# Side-chain replacements in a nanobody directed at CutA

The nanobody covers a mixed acidic and aromatic surface on the divalent-cation tolerance protein CutA from a Marinimicrobia bacterium. Its CDR3 lies across strands and neighboring loops, CDR2 reaches a helix, and CDR1 touches the loops.

Target sequence: MNPVIFFTTVENKRKAQSIGNHLVKNRLAACVNIISNIESIYHWKDQLQQDTEFLLMIKSDASKKENIQKIFDNYHPYDLPELIMVTIDDGSIEYLEWMKQNLSKEMDE

Starting nanobody: QGQLVESGGGLVQPGGSLRLSCADAGSDFRFSTMAWYRQAPGKERELVARIRSSGYTIYADFVKGRFTISRDNAKSTLYLQMNSLKPEDTAMYYCARRERYKGRTEIYWGQGTRVTVSA

The predicted pose of the binder on its target:
């Protein structure tokens, strides 16, 4: 297993929950944390913008990235959704083993 | 005109084929969802097909496998391959670039290219 955290943001809680549920049910994430009411500051059309969003921390394996993109193609509301990955360099053996087990099971149905 | 320019329309017999192209001079093509819409005389503009920057496609029900949307991000060009054309496909065809991001939505339209399918 190559443990990672993927990040994305969405405009509202219902979309965050929908994406999170699809990822966990399809064994593409062991856990998805939804962090409410983040502030996003950025340029769009050369104008400074500030929006309230929801952040998803997607605890997963690097091999899942392509299939996570497919979930985003179906359910993410943005045309350029964030999908960035950071590696988990270390963690408790038991937690990382729990992640591996959950990512290796057959999809829920 | 500005950033989106369609071409490839014309007159064709029923059952024939056309390939529409849309050149996007702007730098945002590769980051955007691109689409083809059509508008027949006296009707509302309707979606034909949509393609995300990732390549994921959605087609209107009336397409029924006859049309294929594709994109070349290196050339900033959108395509619509139209096969098995019917008189009902006669319309002005528009290229669109959709930018939906962090709760913002803007749509940019081309000038259109005419497709006529006549017996």
């Amino acid at each position: 297993m190559n443990p990672v955290i993927f990040f994305t943001t969405v405009e509202n809680k219902r979309k965050a929950q929908s994406i999170g549920n699809h990822l966990v049910k399809n064994r593409l994430a062991a856990c998805v944390n939804i962090i409410s009411n983040i502030e996003s500051i950025y340029h769009w059309k050369d104008q400074l913008q500030q929006d309230t969003e929801f952040l998803l921390m997607i605890k997963s394996d690097a091999s899942k990235k392509e299939n996570i993109q497919k979930i985003f193609d179906n359910y993410h509301p943005y045309d350029l959704p964030e999908l960035i990955m950071v590696t988990i360099d270390d963690g408790s053996i038991e937690y990382l083993e729990w992640m591996k087990q959950n990512l290796s099971k057959e999809m829920d149905e | 005109q500005g950033q989106l320019v369609e071409s490839g329309g014309g007159l064709v017999q029923p059952g024939g084929s056309l390939r529409l192209s849309c050149a996007d001079a702007g730098s945002d093509f590769r980051f955007s969802t691109m689409a083809w819409y059509r508008q027949a005389p006296g009707k509302e503009r309707e979606l034909v097909a949509r393609i995300r920057s990732s390549g994921y496609t959605i087609y209107a029900d009336f397409v029924k496998g006859r049309f294929t949307i594709s994109r070349d991000n290196a050339k900033s060009t959108l395509y619509l391959q139209m096969n098995s054309l019917k008189p009902e496909d006669t319309a002005m065809y528009y290229c669109a670039r959709r930018e939906r991001y962090k709760g913002r939505t803007e749509i940019y339209w081309g000038q259109g290219t005419r497709v006529t399918v006549s017996a």

All structures and binding outcomes described here are computational predictions, and none has been measured. Residues are numbered sequentially along each chain, not by an antibody scheme. Each mutant is made from, and compared with, the current lead, the best nanobody up to that point.

## 1. Arg52→Trp/Ser53→Glu/Arg104→Ser

In CDR2, Arg52 rests against target Asp73 and hydrogen-bonds to the Tyr78 backbone, while Ser53 grazes target Asp79. In CDR3, Arg104 contacts target Tyr42, Trp44 and Gln49 and forms a salt bridge with Asp51. The mutant scores far below the starting design. No reliable binding pose emerges. Removing two positive charges and adding a negative one probably suits this acidic surface poorly, although the individual effects cannot be separated.

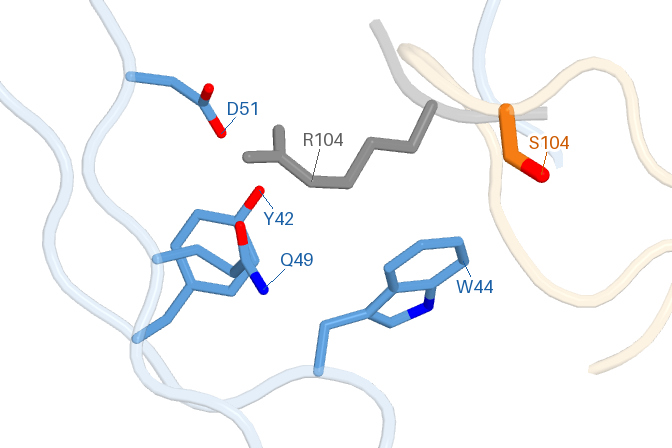
Arg104→Ser, overlaid on the earlier pose, with the old side chain in gray, the new one in orange and target Tyr42, Trp44, Gln49 and Asp51 in blue. Dashes in these pictures mark polar contacts in a single prediction; some don't hold up in repeat predictions, and the text doesn't count them.

## 2. Tyr56→His/Arg100→Phe

Tyr56 in CDR2 lies against target Asp73 and hydrogen-bonds to Asn74. Arg100 in CDR3 pairs with target Glu11 and bonds to Asp79 through its own backbone. Replacing both is computed to be strongly unfavorable. The mutant cannot be placed with confidence, so lost charge pairing is only a possible explanation.

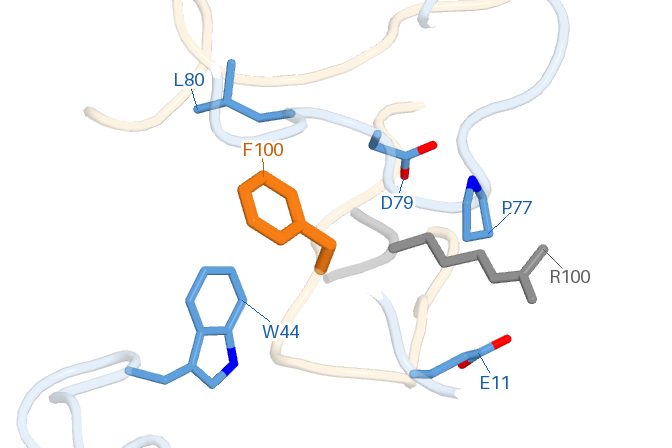
Arg100→Phe beside target Glu11, Trp44, Pro77, Asp79 and Leu80.

## 3. Arg104→His/Tyr108→Ser

Binder Arg104 spans target Tyr42, Trp44, Gln49 and Asp51, and Tyr108, at the end of CDR3, leans on target Lys45. This mutant is a better predicted binder and becomes the current lead.

His104 gives up the salt bridge but fits against target Tyr42, Trp44 and Gln49, keeping a hydrogen bond to Tyr42. The backbone of binder Gly103 now bonds to target Asp51, while Ser108 makes no lasting contact. A compact polar ring may suit this aromatic patch, but either replacement could account for the gain.

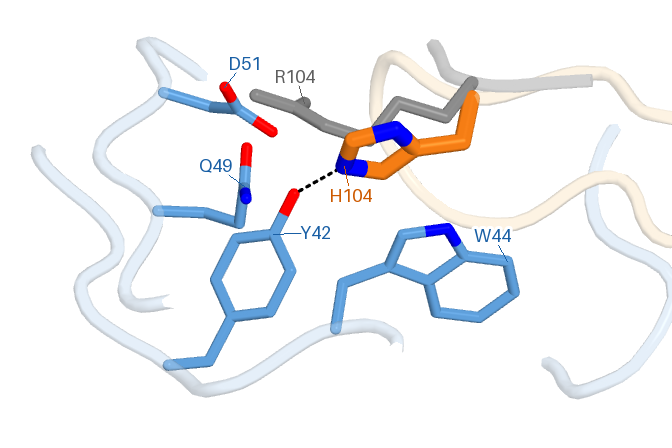
Arg104→His with target Tyr42, Trp44, Gln49 and Asp51.

## 4. His104→Val

The newly adopted His104 touches target Tyr42, Trp44 and Gln49. With valine in its place, the design scores below the current lead. Val104 reaches only target Trp44, which suggests that a short, nonpolar side chain covers too little of the patch and forfeits a useful hydrogen bond.

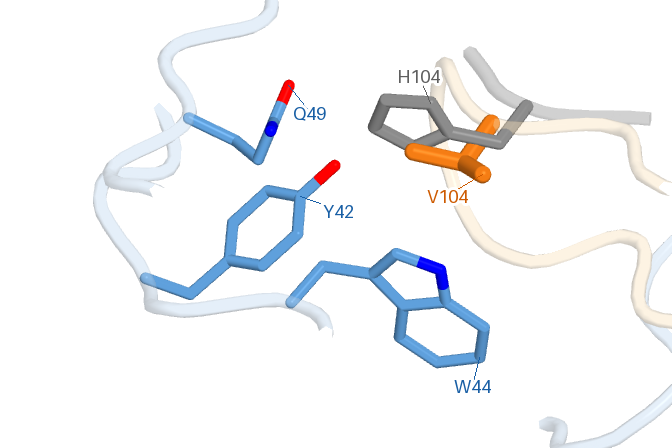
His104→Val next to target Tyr42, Trp44 and Gln49.

## 5. Tyr101→Asn

Tyr101 in CDR3 nestles against target Tyr42, Trp44 and Leu80. The asparagine mutant is a much poorer predicted binder. Asn101 still touches target Leu80 and hydrogen-bonds to the backbone of Asp79 and Leu80, but it loses both aromatic neighbors. The new polar bonds apparently cannot make up for the packing of a large ring.

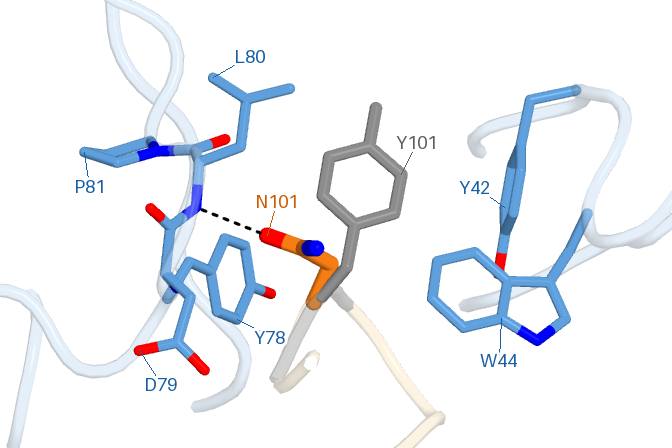
Tyr101→Asn among target Tyr42, Trp44, Asp79 and Leu80.

## 6. Arg52→Glu/Tyr56→Phe

In the current lead, Arg52 contacts target Asp73 and the Tyr78 backbone and forms a salt bridge with Asp79. Binder Tyr56 touches target Asp73 and hydrogen-bonds to Asn74. Together the replacements are computed to be highly unfavorable. Glu52 puts a negative charge near target Asp73, and Phe56 lacks the hydroxyl that bonded to target Asn74. Repulsion is a likely cause, though the lost bond may contribute.

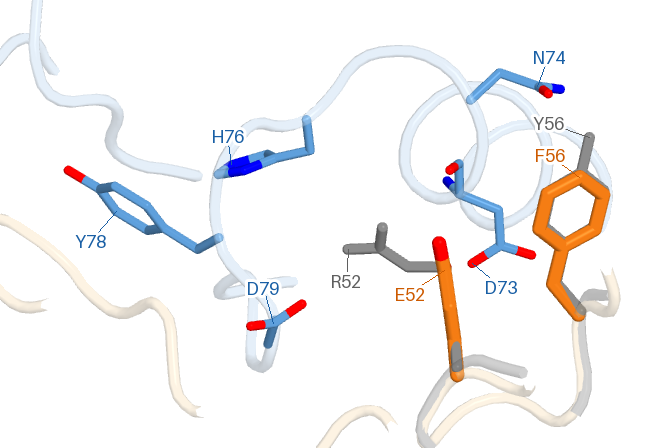
Arg52→Glu/Tyr56→Phe facing target Asp73, Asn74, Tyr78 and Asp79.

## 7. Asp28→Tyr/Phe31→Arg/Glu106→Asp

In CDR1, Asp28 pairs with target Lys45 and Phe31 rests on target Leu80. Glu106 in CDR3 only brushes target Trp44 and Lys45. The combination scores below the current lead. Tyr28 lies against target Lys45, Asp106 takes over the salt bridge, and Arg31 touches target Trp44 and Leu80. A charged group may suit that hydrophobic spot less well than phenylalanine, but the contacts point to no clear cause.

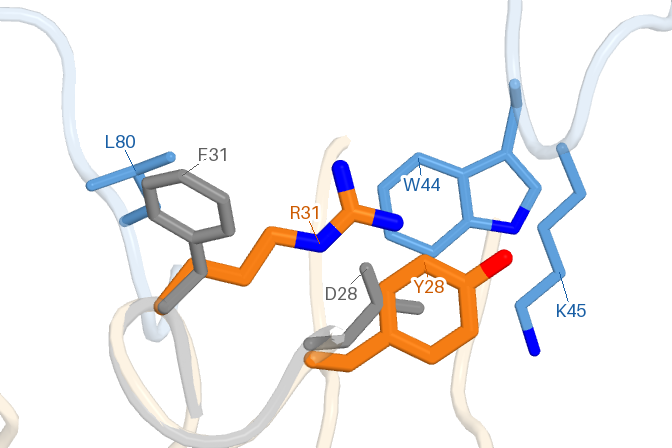
Asp28→Tyr/Phe31→Arg near target Trp44, Lys45 and Leu80.

## 8. Lys102→Leu

Lys102 in CDR3 runs along target Tyr42 and Tyr78 and forms a salt bridge with target Glu53. Leucine here makes a poorer predicted binder. It keeps those neighbors and also touches target Glu11 and Asp51, but offers no countercharge to these acids, which probably explains the decline.

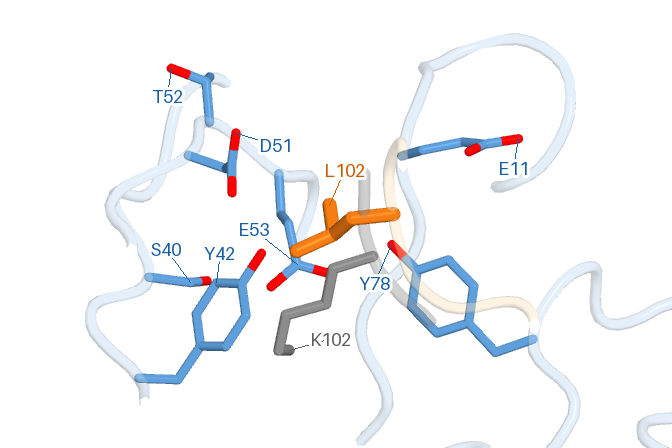
Lys102→Leu surrounded by target Glu11, Tyr42, Asp51, Glu53 and Tyr78.

## 9. Thr105→Arg

Thr105 in CDR3 has no persistent contact with the target. Its replacement is computed to be favorable and is carried forward. Arg105 forms a salt bridge with target Glu11, and binder Arg98, Arg100 and Lys102 gain packing contacts. The benefit may come from extra positive charge near an acidic surface, without depending on that particular bridge.

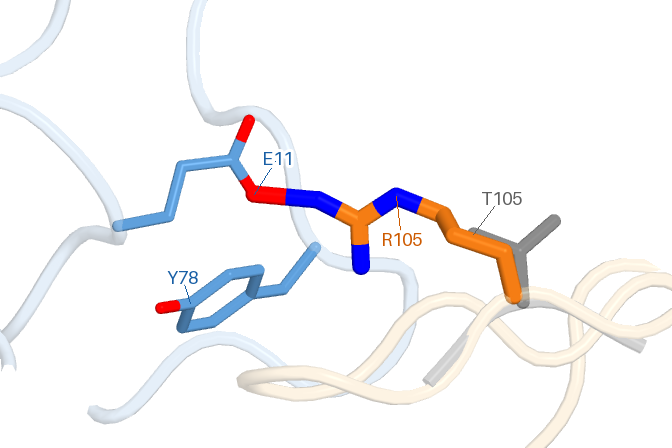
Thr105→Arg with target Glu11 and Tyr78.

## 10. Arg52→Leu

Binder Arg52 now hydrogen-bonds to the backbone of target Asp73 and Tyr78 and pairs with Asp79. The leucine mutant scores far below the current lead. Leu52 merely rests against target Asp79, while binder Phe31 loses its contact with target Leu80 and binder Tyr56 its bond to target Asn74. In this sequence context, removing the polar links appears to loosen the fit of CDR1 and CDR2.

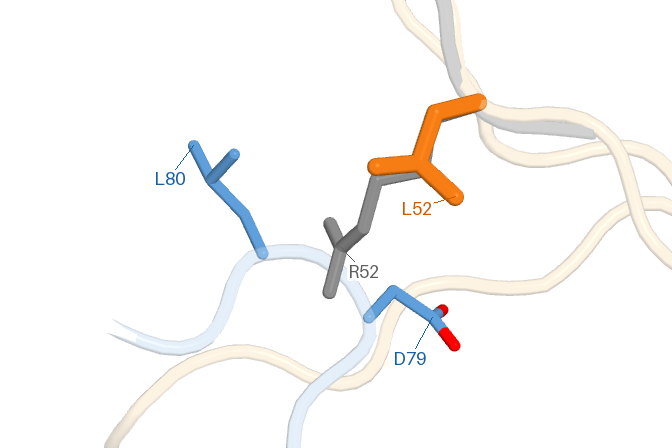
Arg52→Leu near target Asp79 and Leu80, with the earlier binder overlaid on the new pose.

## 11. Arg52→Tyr/Arg98→Lys/Tyr101→Met

Arg52 in CDR2 and Arg98 in CDR3 both form salt bridges with target Asp79, and binder Tyr101 sits against target Tyr42, Trp44 and Leu80. The result is a far poorer predicted binder. Its placement is too uncertain to assign contacts. Disturbing charge pairing and aromatic packing at once is a plausible cause.

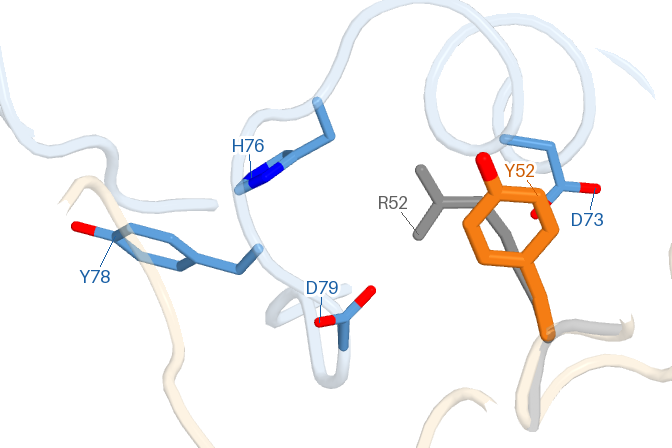
Arg52→Tyr, overlaid on the earlier pose, with target Asp73, His76, Tyr78 and Asp79.

## 12. Lys102→Ala

Binder Lys102 lies against target Ser40, Tyr42 and Tyr78 while pairing with Glu53. Shortening it to alanine is computed to be strongly unfavorable, and no dependable pose is found. The milder loss with leucine in an earlier lead suggests that both length and charge matter: leucine preserves packing, whereas alanine can supply little packing and no salt bridge.

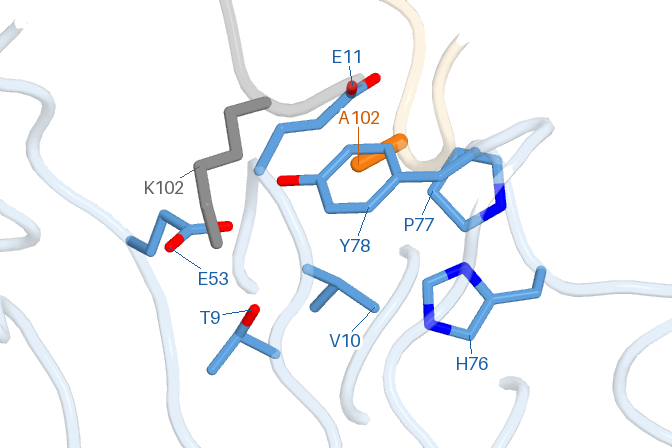
Lys102→Ala, overlaid on the earlier pose, with target Thr9, Glu11, Glu53 and Tyr78.

## 13. Glu99→Ser/His104→Gln

Glu99 in CDR3 touches target Trp44 and pairs with Lys45. Binder His104 contacts target Trp44 and hydrogen-bonds to Tyr42 and Gln49. The mutant scores about level with the current lead, which is retained. Gln104 reproduces the histidine contacts, so a ring seems unnecessary there. Ser99 stays against target Trp44, and binder Glu106 picks up the bridge to target Lys45, possibly compensating for the lost acid.

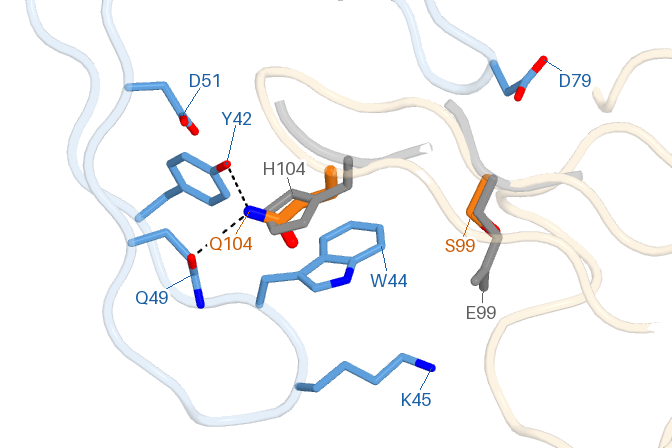
Glu99→Ser/His104→Gln alongside target Tyr42, Trp44, Lys45 and Gln49.

## 14. Arg98→Leu/Gly103→His/Arg105→Met

Binder Arg98 and Arg105 pair with target Asp79 and Glu11, respectively, and the Gly103 backbone bonds to target Asp51. These CDR3 replacements give a poorer predicted binder. His103 hydrogen-bonds to target Asp51, but Leu98 hardly reaches the target and Met105 has no stable partner. The loss of positive charge is a likely reason, although an effect of replacing the flexible glycine cannot be excluded.

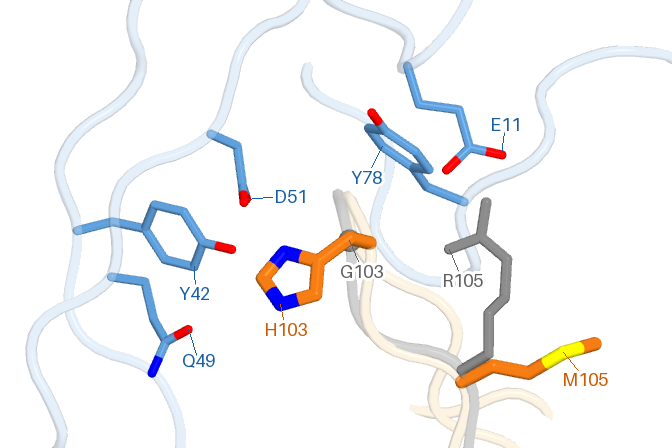
Gly103→His/Arg105→Met with target Glu11, Tyr42, Gln49, Asp51 and Tyr78.

## 15. Asp28→Ser/Arg52→Leu/Ser53→Thr

Binder Asp28 pairs with target Lys45, Arg52 links target Asp73, Tyr78 and Asp79, and Ser53 makes only glancing contact with target Asp79. The mutant scores above the current lead and takes its place.

Leu52 now lies against target Asp73, Thr53 hydrogen-bonds to the backbone of target Asp79, and binder Ser54 gains contact with target Gln69. Ser28 has no regular partner. Because Arg52→Leu alone is strongly unfavorable in the same background, one or both accompanying replacements must offset it. Thr53 may give CDR2 an alternative anchor, but its effect is not separated from that of Ser28.

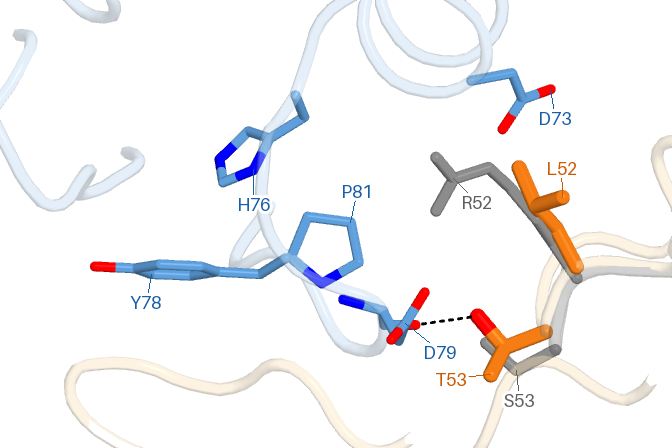
Arg52→Leu/Ser53→Thr beside target Asp73, His76, Tyr78, Asp79 and Pro81.

## 16. Arg105→Lys

Binder Arg105 forms a salt bridge with target Glu11. With lysine, predicted binding is essentially unchanged, and the current lead keeps arginine. Lys105 holds no consistent contact, which supports the inference that positive charge matters more here than a specific bridge.

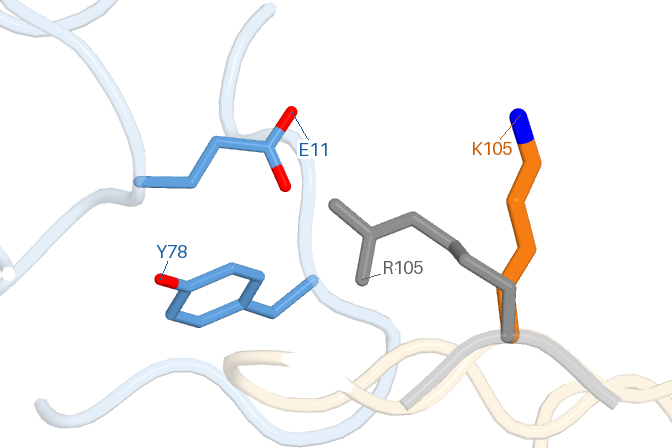
Arg105→Lys near target Glu11 and Tyr78.

## The final design and what the predictions favor

Mutant 15 is the best design overall. It carries Asp28→Ser/Arg52→Leu/Ser53→Thr/Arg104→His/Thr105→Arg/Tyr108→Ser and is a far better predicted binder than the starting nanobody, with a confidently modelled interface.

Final nanobody: QGQLVESGGGLVQPGGSLRLSCADAGSSFRFSTMAWYRQAPGKERELVARILTSGYTIYADFVKGRFTISRDNAKSTLYLQMNSLKPEDTAMYYCARRERYKGHREISWGQGTRVTVSA

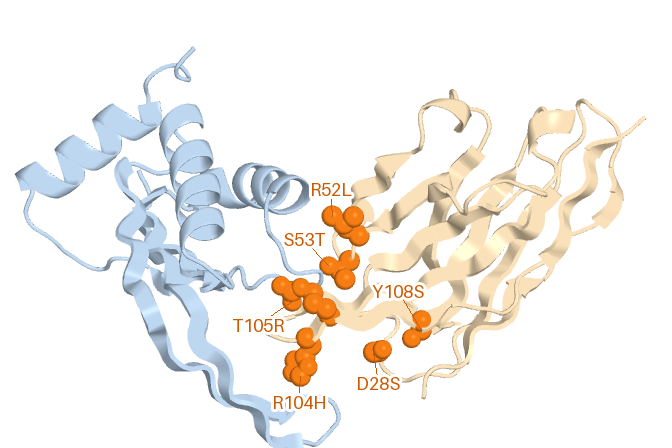
The final complex, with the target in pale blue, the binder in pale orange and side chains that differ from the start as orange spheres.

The predictions favor a positively charged CDR3 that also packs against the target's aromatic residues. The clearest preferences are a large ring at binder position 101, facing target Tyr42, Trp44 and Leu80, and a long, positive side chain at 102, reaching target Glu53. Position 104 suits a polar residue that both packs and hydrogen-bonds, such as histidine or glutamine, and 105 accepts arginine or lysine. Binder Arg98 and Arg100 hold target Asp79 and appear worth keeping, although neither is tested alone.

In CDR2, the predictions favor a polar link to the target loop around Asp79, from either Arg52 or Thr53 in the Ser28/Leu52/Thr53 combination. They disfavor removing Arg52 without compensation, placing small or nonpolar residues at 102, shortening 104 to valine, and trading the ring at 101 for a small polar group. Acidic residues at binder positions 52 and 53 also look best avoided, though that evidence comes only from combined replacements.